Researcher: The target is an alpha/beta hydrolase from Bacteroides thetaiotaomicron: MFIIPRTKRIRVLRLLFSFFGGGWNSGSPKQFEPQASYLNKYGVTVVLADYRTQKNAGTTPKEALMDAKSAMRYLKQHAMSIHVDPDKILAGGGSAGGHLAAATAFCHQINNPEDDLNVSSIPKALILFNPVIDNGPHGYGFDRVKDYYRDFSPIHNIKKDAPPAIFFFRE

The starting minibinder is: ADLRVMALDSNGDISETVTPSDDGEEETFTLKFDENDSIRIQVIYEGGNAIVKFSFRDDDDDDPTFTVDFPPDD

Predicted starting complex, target first:
Amino acid sequence: MFIIPRTKRIRVLRLLFSFFGGGWNSGSPKQFEPQASYLNKYGVTVVLADYRTQKNAGTTPKEALMDAKSAMRYLKQHAMSIHVDPDKILAGGGSAGGHLAAATAFCHQINNPEDDLNVSSIPKALILFNPVIDNGPHGYGFDRVKDYYRDFSPIHNIKKDAPPAIFFFRE
Amino acid sequence: ADLRVMALDSNGDISETVTPSDDGEEETFTLKFDENDSIRIQVIYEGGNAIVKFSFRDDDDDDPTFTVDFPPDD
């Protein structure tokens, strides 16, 4: 689902690509619709990504990340048709959605095999609210992702060339 | 609960700030993602809620304001 507001002279150079939370088990793009509508009034184009979850598709968190990467690649490939600069796409989200946003930037080994991997899935920067960033033995969701957690866990994959990011945590 | 903010910059450097959650406290953060592009993010505590303002231009005071849900909601 894509929400692309069109008011006179929208500033399409700053796009926020938002991923919903719900533990990779539930949730929907509707989670951030009020925020997207509000930001659209101020010239921020917001895309609300959808992805497979346990509840909607019976899938694992791995497929959710594959879908997040596919969504980023799709948006970049079609950015000019919606008046968005593909080099200025920001990603964000909350909780498990924050994880997926971070993982598109930091976790390079998990991709949808059907994607054109010559198109980068990496956002220009990240804005993350209460994100899941550690999926290791003491992190969130380890029991579900233990077979691939090193490739799935953002904090285990941050490299020197990673995009800039801001993380907001509130207990 | 206090707000913890971590920033990873384009050089790979990490910084952390802890903002008290008392009413009237506010903090401003800048995420620079391009030579000429940044986002200013202001966090204001009112009535036990964190209100987050985004500014996509340097001098525009009409930027959007919304409450970000920080409680765990999985």

Modeller: All structures and outcomes here are computed predictions, untested by experiment.

Researcher: Binder M6, in strand 1, makes a backbone hydrogen bond with target F167 and lies against F167 and F169. Should M6I go into affinity maturation?

Modeller: Yes; it is predicted to boost binding and becomes the baseline. Isoleucine keeps the same contacts, so they don't explain the gain, though its branched side chain may suit a strand better.

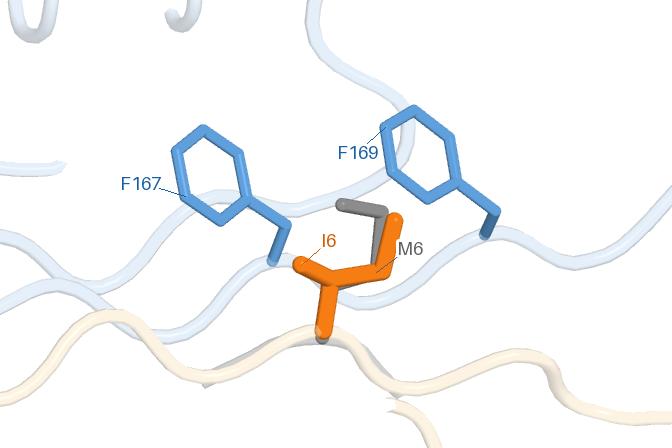
M6I beside target F167 and F169, with the old side chain gray, the new orange and target residues blue. The close-ups each come from a single predicted structure, whose polar contacts are dashed; the description keeps to bonds found in a majority of the models.

Researcher: Binder F33 rests on target L90, K124 and A125, while binder D37 forms salt bridges with target R14 and K88. Would I regret ordering F33L+D37E?

Modeller: No, predicted binding improves, and both substitutions carry forward. L33 only grazes the target, and E37 bridges to R14. Glutamate's longer reach may suit this basic patch, but neither substitution is isolated.

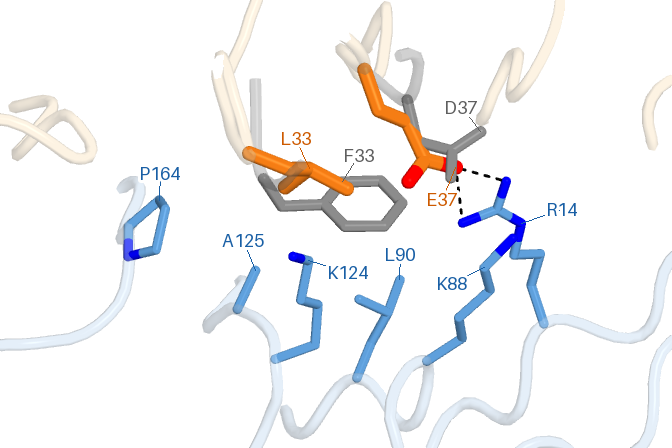
F33L+D37E with target R14, K88, L90, K124, A125 and P164.

Researcher: Binder V52 touches target F129, and P72 has no steady partner. Does V52I+P72L impair binding?

Modeller: No, modelled binding improves, making this the baseline. I52 meets target F168, L72 brushes target R170, and binder D2 and R4 now engage target E171. Isoleucine may fill the aromatic surface better, though either substitution could be responsible.

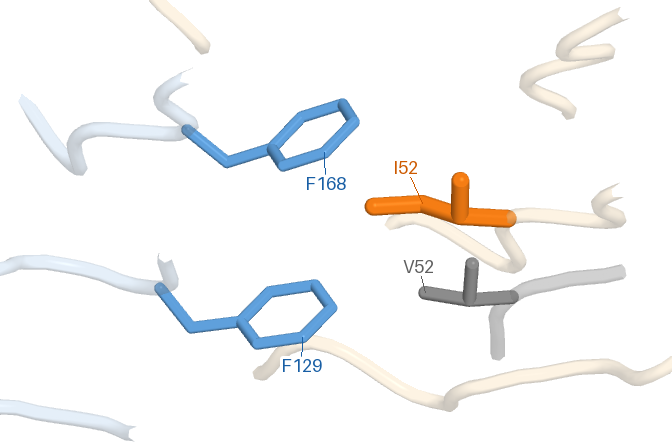
V52I with target F129 and F168.

Researcher: Binder N11 grazes target K160, and D74 forms a salt bridge with target R170. Should N11D+D74Q go forward?

Modeller: No; it is expected to undermine binding, so the baseline stays. Neither new residue finds a steady partner, and binder D2 and R4 lose contacts with target E171. The cost could come from the lost bridge or the added charge at 11.

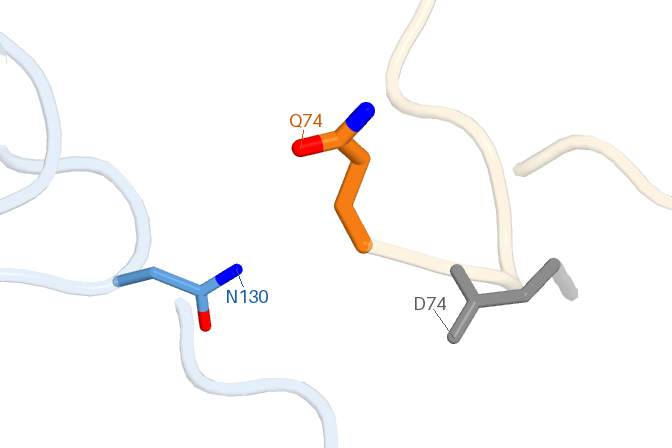
D74Q near target N130, with the old binder overlaid on the new pose.

Researcher: Binder D2 lies against target E171, and their backbones share a hydrogen bond. Is D2K an order I'd regret?

Modeller: Not really; predicted binding is about the same, and the baseline keeps D2. Lysine preserves the backbone bond, which probably matters more than charge here. Binder D74's bridge to target R170 also disappears without evident cost.

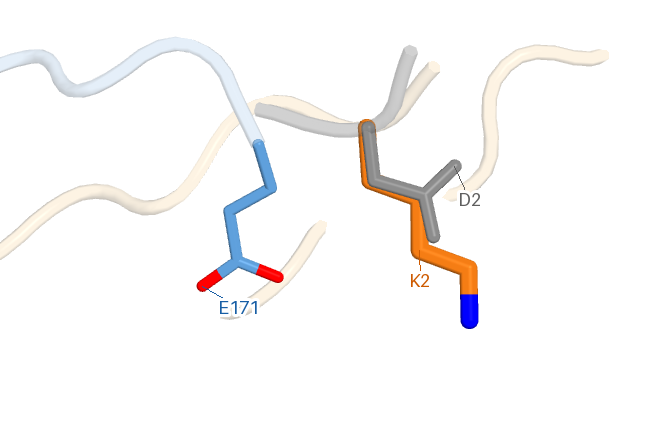
D2K beside target E171.

Researcher: Binder P71 lightly contacts target R170. Does P71D impair binding?

Modeller: Yes, in the prediction, so P71 stays. D71 makes a backbone hydrogen bond to R170, which doesn't explain the decline. Proline's rigidity may help hold the end of strand 6.

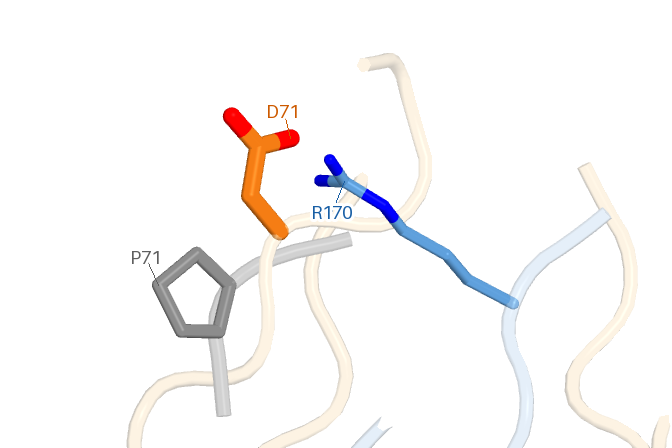
P71D beside target R170.

Researcher: Binder E37 bridges to target R14 and K88 in the baseline, and L72 brushes target R170. Does E37Q+L72V belong in affinity maturation?

Modeller: No; predicted binding weakens, and it is dropped. Q37 only skims the two basic residues, while V72 still brushes R170. Losing the negative charge is the likelier cause, though it isn't tested alone.

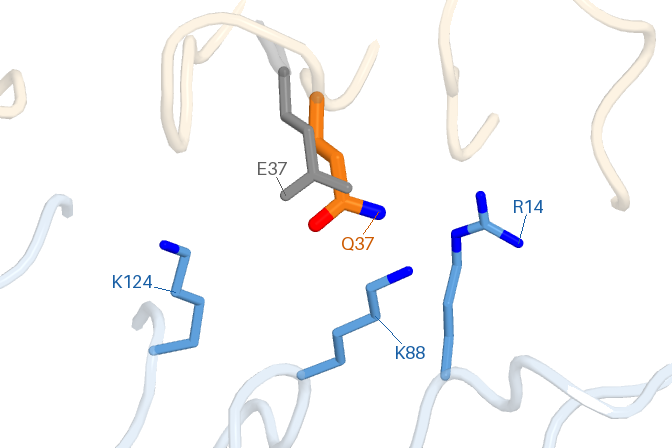
E37Q with target R14, K88 and K124.

Researcher: Binder L3 sits against target F168, and T67 grazes target Y38. Would I regret L3Y+T67L?

Modeller: Probably; modelled binding gets far worse, so we keep the baseline. Y3 lies against target R170 instead of F168, L67 hardly engages, and binder L8 loses target F106. Tyrosine may be too bulky for leucine's place, although T67L could contribute.

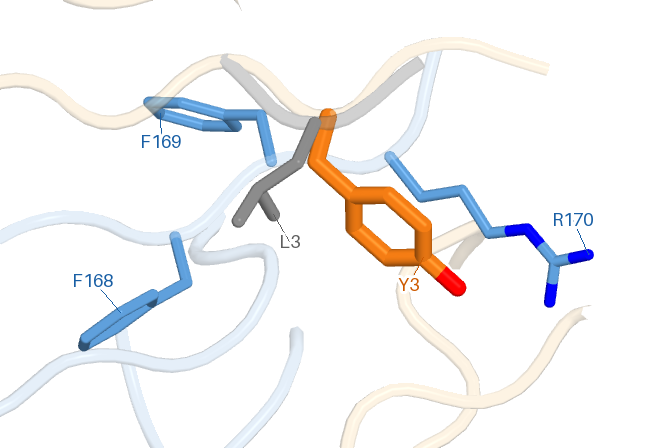
L3Y with target F168, F169 and R170.

Researcher: Binder N11 skims target K160, D58 bridges to target R14, and D74 to target R170. Does N11D+D58E+D74Q impair binding?

Modeller: Yes, predicted binding is impaired, and the baseline stands. E58 bridges to both target R14 and K88, but D11 and Q74 again lack steady partners. The extra bridge apparently cannot offset that pair.

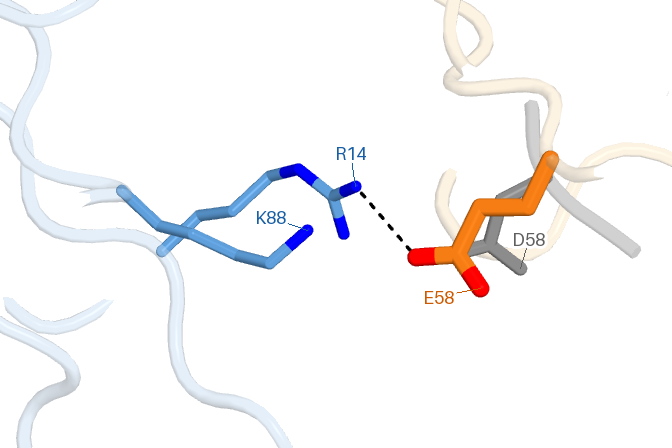
D58E with target R14 and K88.

Researcher: Binder I6 contacts target F167 and F169; L8 touches target F106 and bonds to the A165 backbone; F54 covers target I127, F129 and F168. Should I6L+L8M+F54R advance?

Modeller: No; expected binding falls sharply, so it is discarded. L6 and M8 keep those contacts, with M8 also reaching target I158, but R54 has no steady partner. Replacing an aromatic ring with a charge on that hydrophobic surface is the probable culprit.

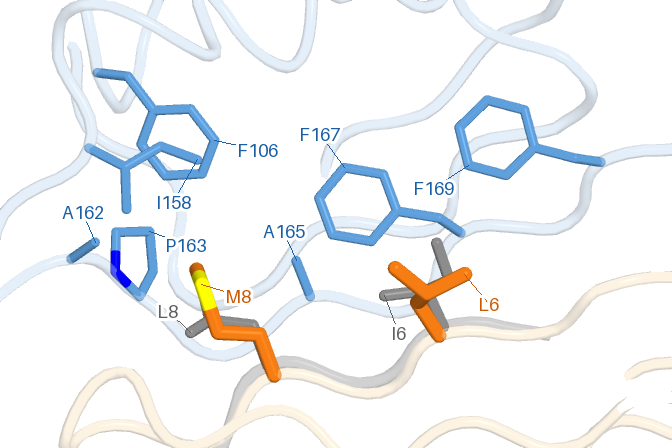
L8M and I6L with target F106, I158, A165, F167 and F169.

Researcher: In the baseline, binder L33 touches target P164, and F66 touches target L39. Is L33M+F66V something I'd regret ordering?

Modeller: Probably; binding is predicted to be much weaker, and neither is kept. M33 reaches target L90, K124 and A125, and V66 meets target L39 and Y42, while binder D2 and R4 lose contacts with target E171. The contacts give no clear explanation, though valine may leave space that phenylalanine filled.

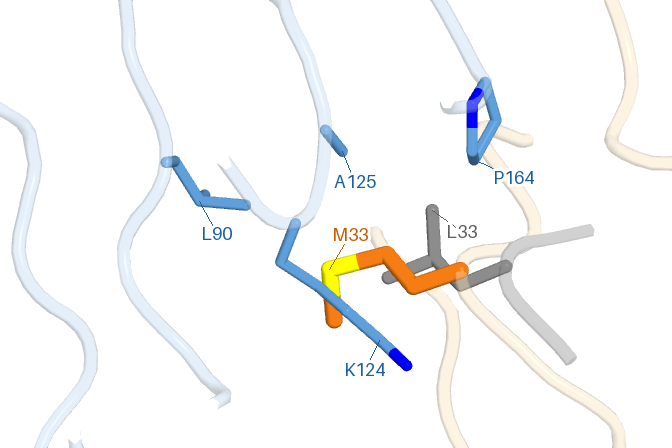
L33M with target L90, K124, A125 and P164.

Researcher: Binder L31 nestles against target P164, A165 and I166, D34 bridges to target K124, and F66 contacts target L39. Does L31G+D34A+F66V harm binding?

Modeller: Yes, severely in the prediction, so the baseline remains. The binder has no reliable placement, leaving no new contacts to interpret. Shrinking two hydrophobic side chains plausibly removes support, and glycine may also loosen strand 3.

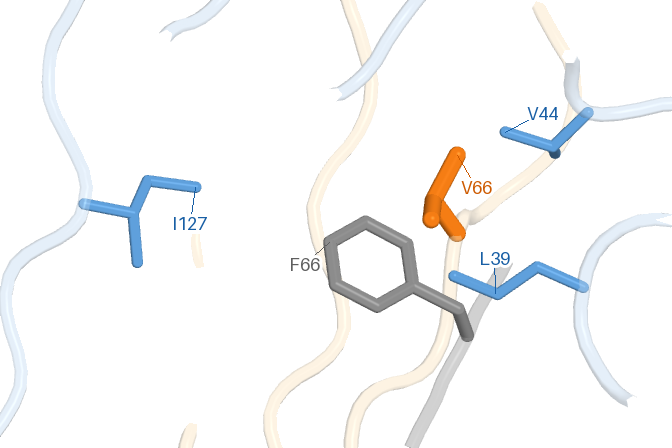
F66V with target L39, V44 and I127.

Researcher: Binder D61, in a loop, has no steady target contact. Should D61V go into the maturation round?

Modeller: It's optional; predicted binding is essentially unaffected, and the baseline keeps D61. Valine finds no lasting partner either, suggesting this position contributes little.

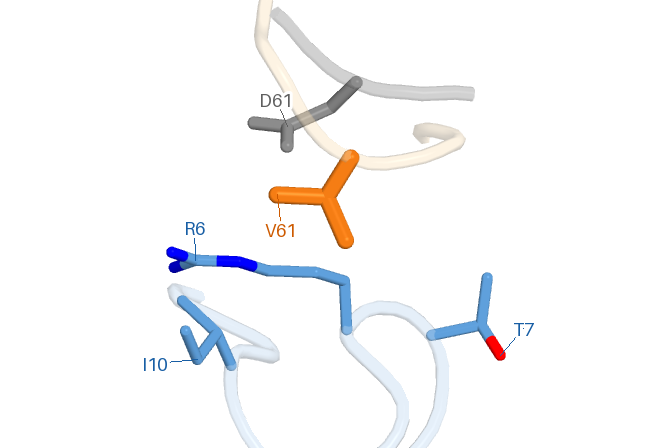
D61V with target R6, T7 and I10.

Researcher: Binder F56 contacts target R14 and L90, V68 contacts target F129, and F70 spans target F129, N130 and F168 through R170. Would I regret F56Q+V68T+F70L?

Modeller: Probably; computed binding is far worse, and it is set aside. The binder shifts: Q56 hydrogen-bonds to target R14, T68 moves to target L39, and L70 touches only target Q35 and F129. Losing two rings and adding polarity likely weakens the hydrophobic fit, but the effects can't be separated.

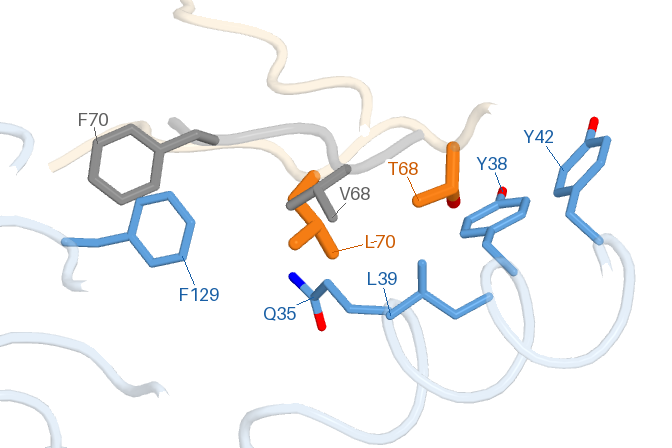
F70L and V68T with target Q35, Y38, L39, Y42 and F129, the old binder overlaid on the new pose.

Researcher: Binder L8 touches target F106 and bonds to the A165 backbone, while D34 and D74 bridge to target K124 and R170, respectively. Does L8M+D34A+D74Q impair binding?

Modeller: No, predicted binding improves, and all three carry forward. M8 keeps those contacts and adds target I158, perhaps thanks to its length. A34 and Q74 give up their bridges, while binder E37 gains one to K124. No substitution earns sole credit, but their tolerance here points toward N11D, F54R, L31G and F66V as suspects in earlier variants.

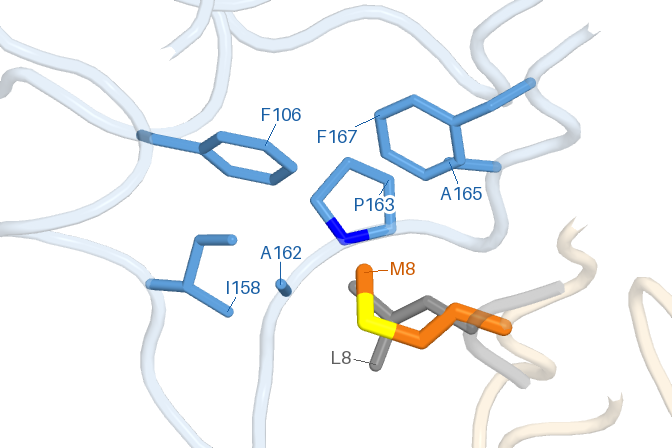
L8M with target F106, I158, A162, P163, A165 and F167.

Researcher: Which design is best overall?

Modeller: That last variant, M6I+L8M+F33L+D34A+D37E+V52I+P72L+D74Q, has a confidently modelled interface and is predicted to bind far better than the start: ADLRVIAMDSNGDISETVTPSDDGEEETFTLKLAENESIRIQVIYEGGNAIIKFSFRDDDDDDPTFTVDFPLDQ

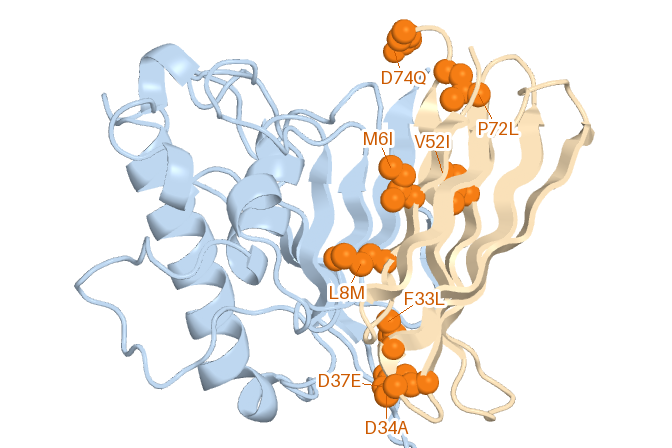
The final complex, with the target pale blue, the binder pale orange and side chains that differ from the start as orange spheres.

Researcher: What does this target want from a binder?

Modeller: The predictions favor backbone pairing on two sides of a hydrophobic face. Binder residues 2, 4, 6 and 8 bond along target A165 to E171, while binder T65 and T67 pair with target Y42 and N40.

Between them, they favor aliphatic binder side chains, L3, V5, L31, I41 and I52, around target I166 and F168, and binder F54, F56, F66 and F70 over target V44, L90, I127, F129 and F168. Binder V68 adds to the cover of target F129. Isoleucine suits binder position 6, and methionine at 8 reaches target F106 and I158.

At the rim, they favor binder E37 near target K88 and K124, and proline at 71, while the bridges from binder 34 and 74 look dispensable. They argue against shrinking the hydrophobic side chains at 31, 66 and 70 or making the central face polar, and against tyrosine at 3 or aspartate at 11, though those warnings all rest on combined substitutions.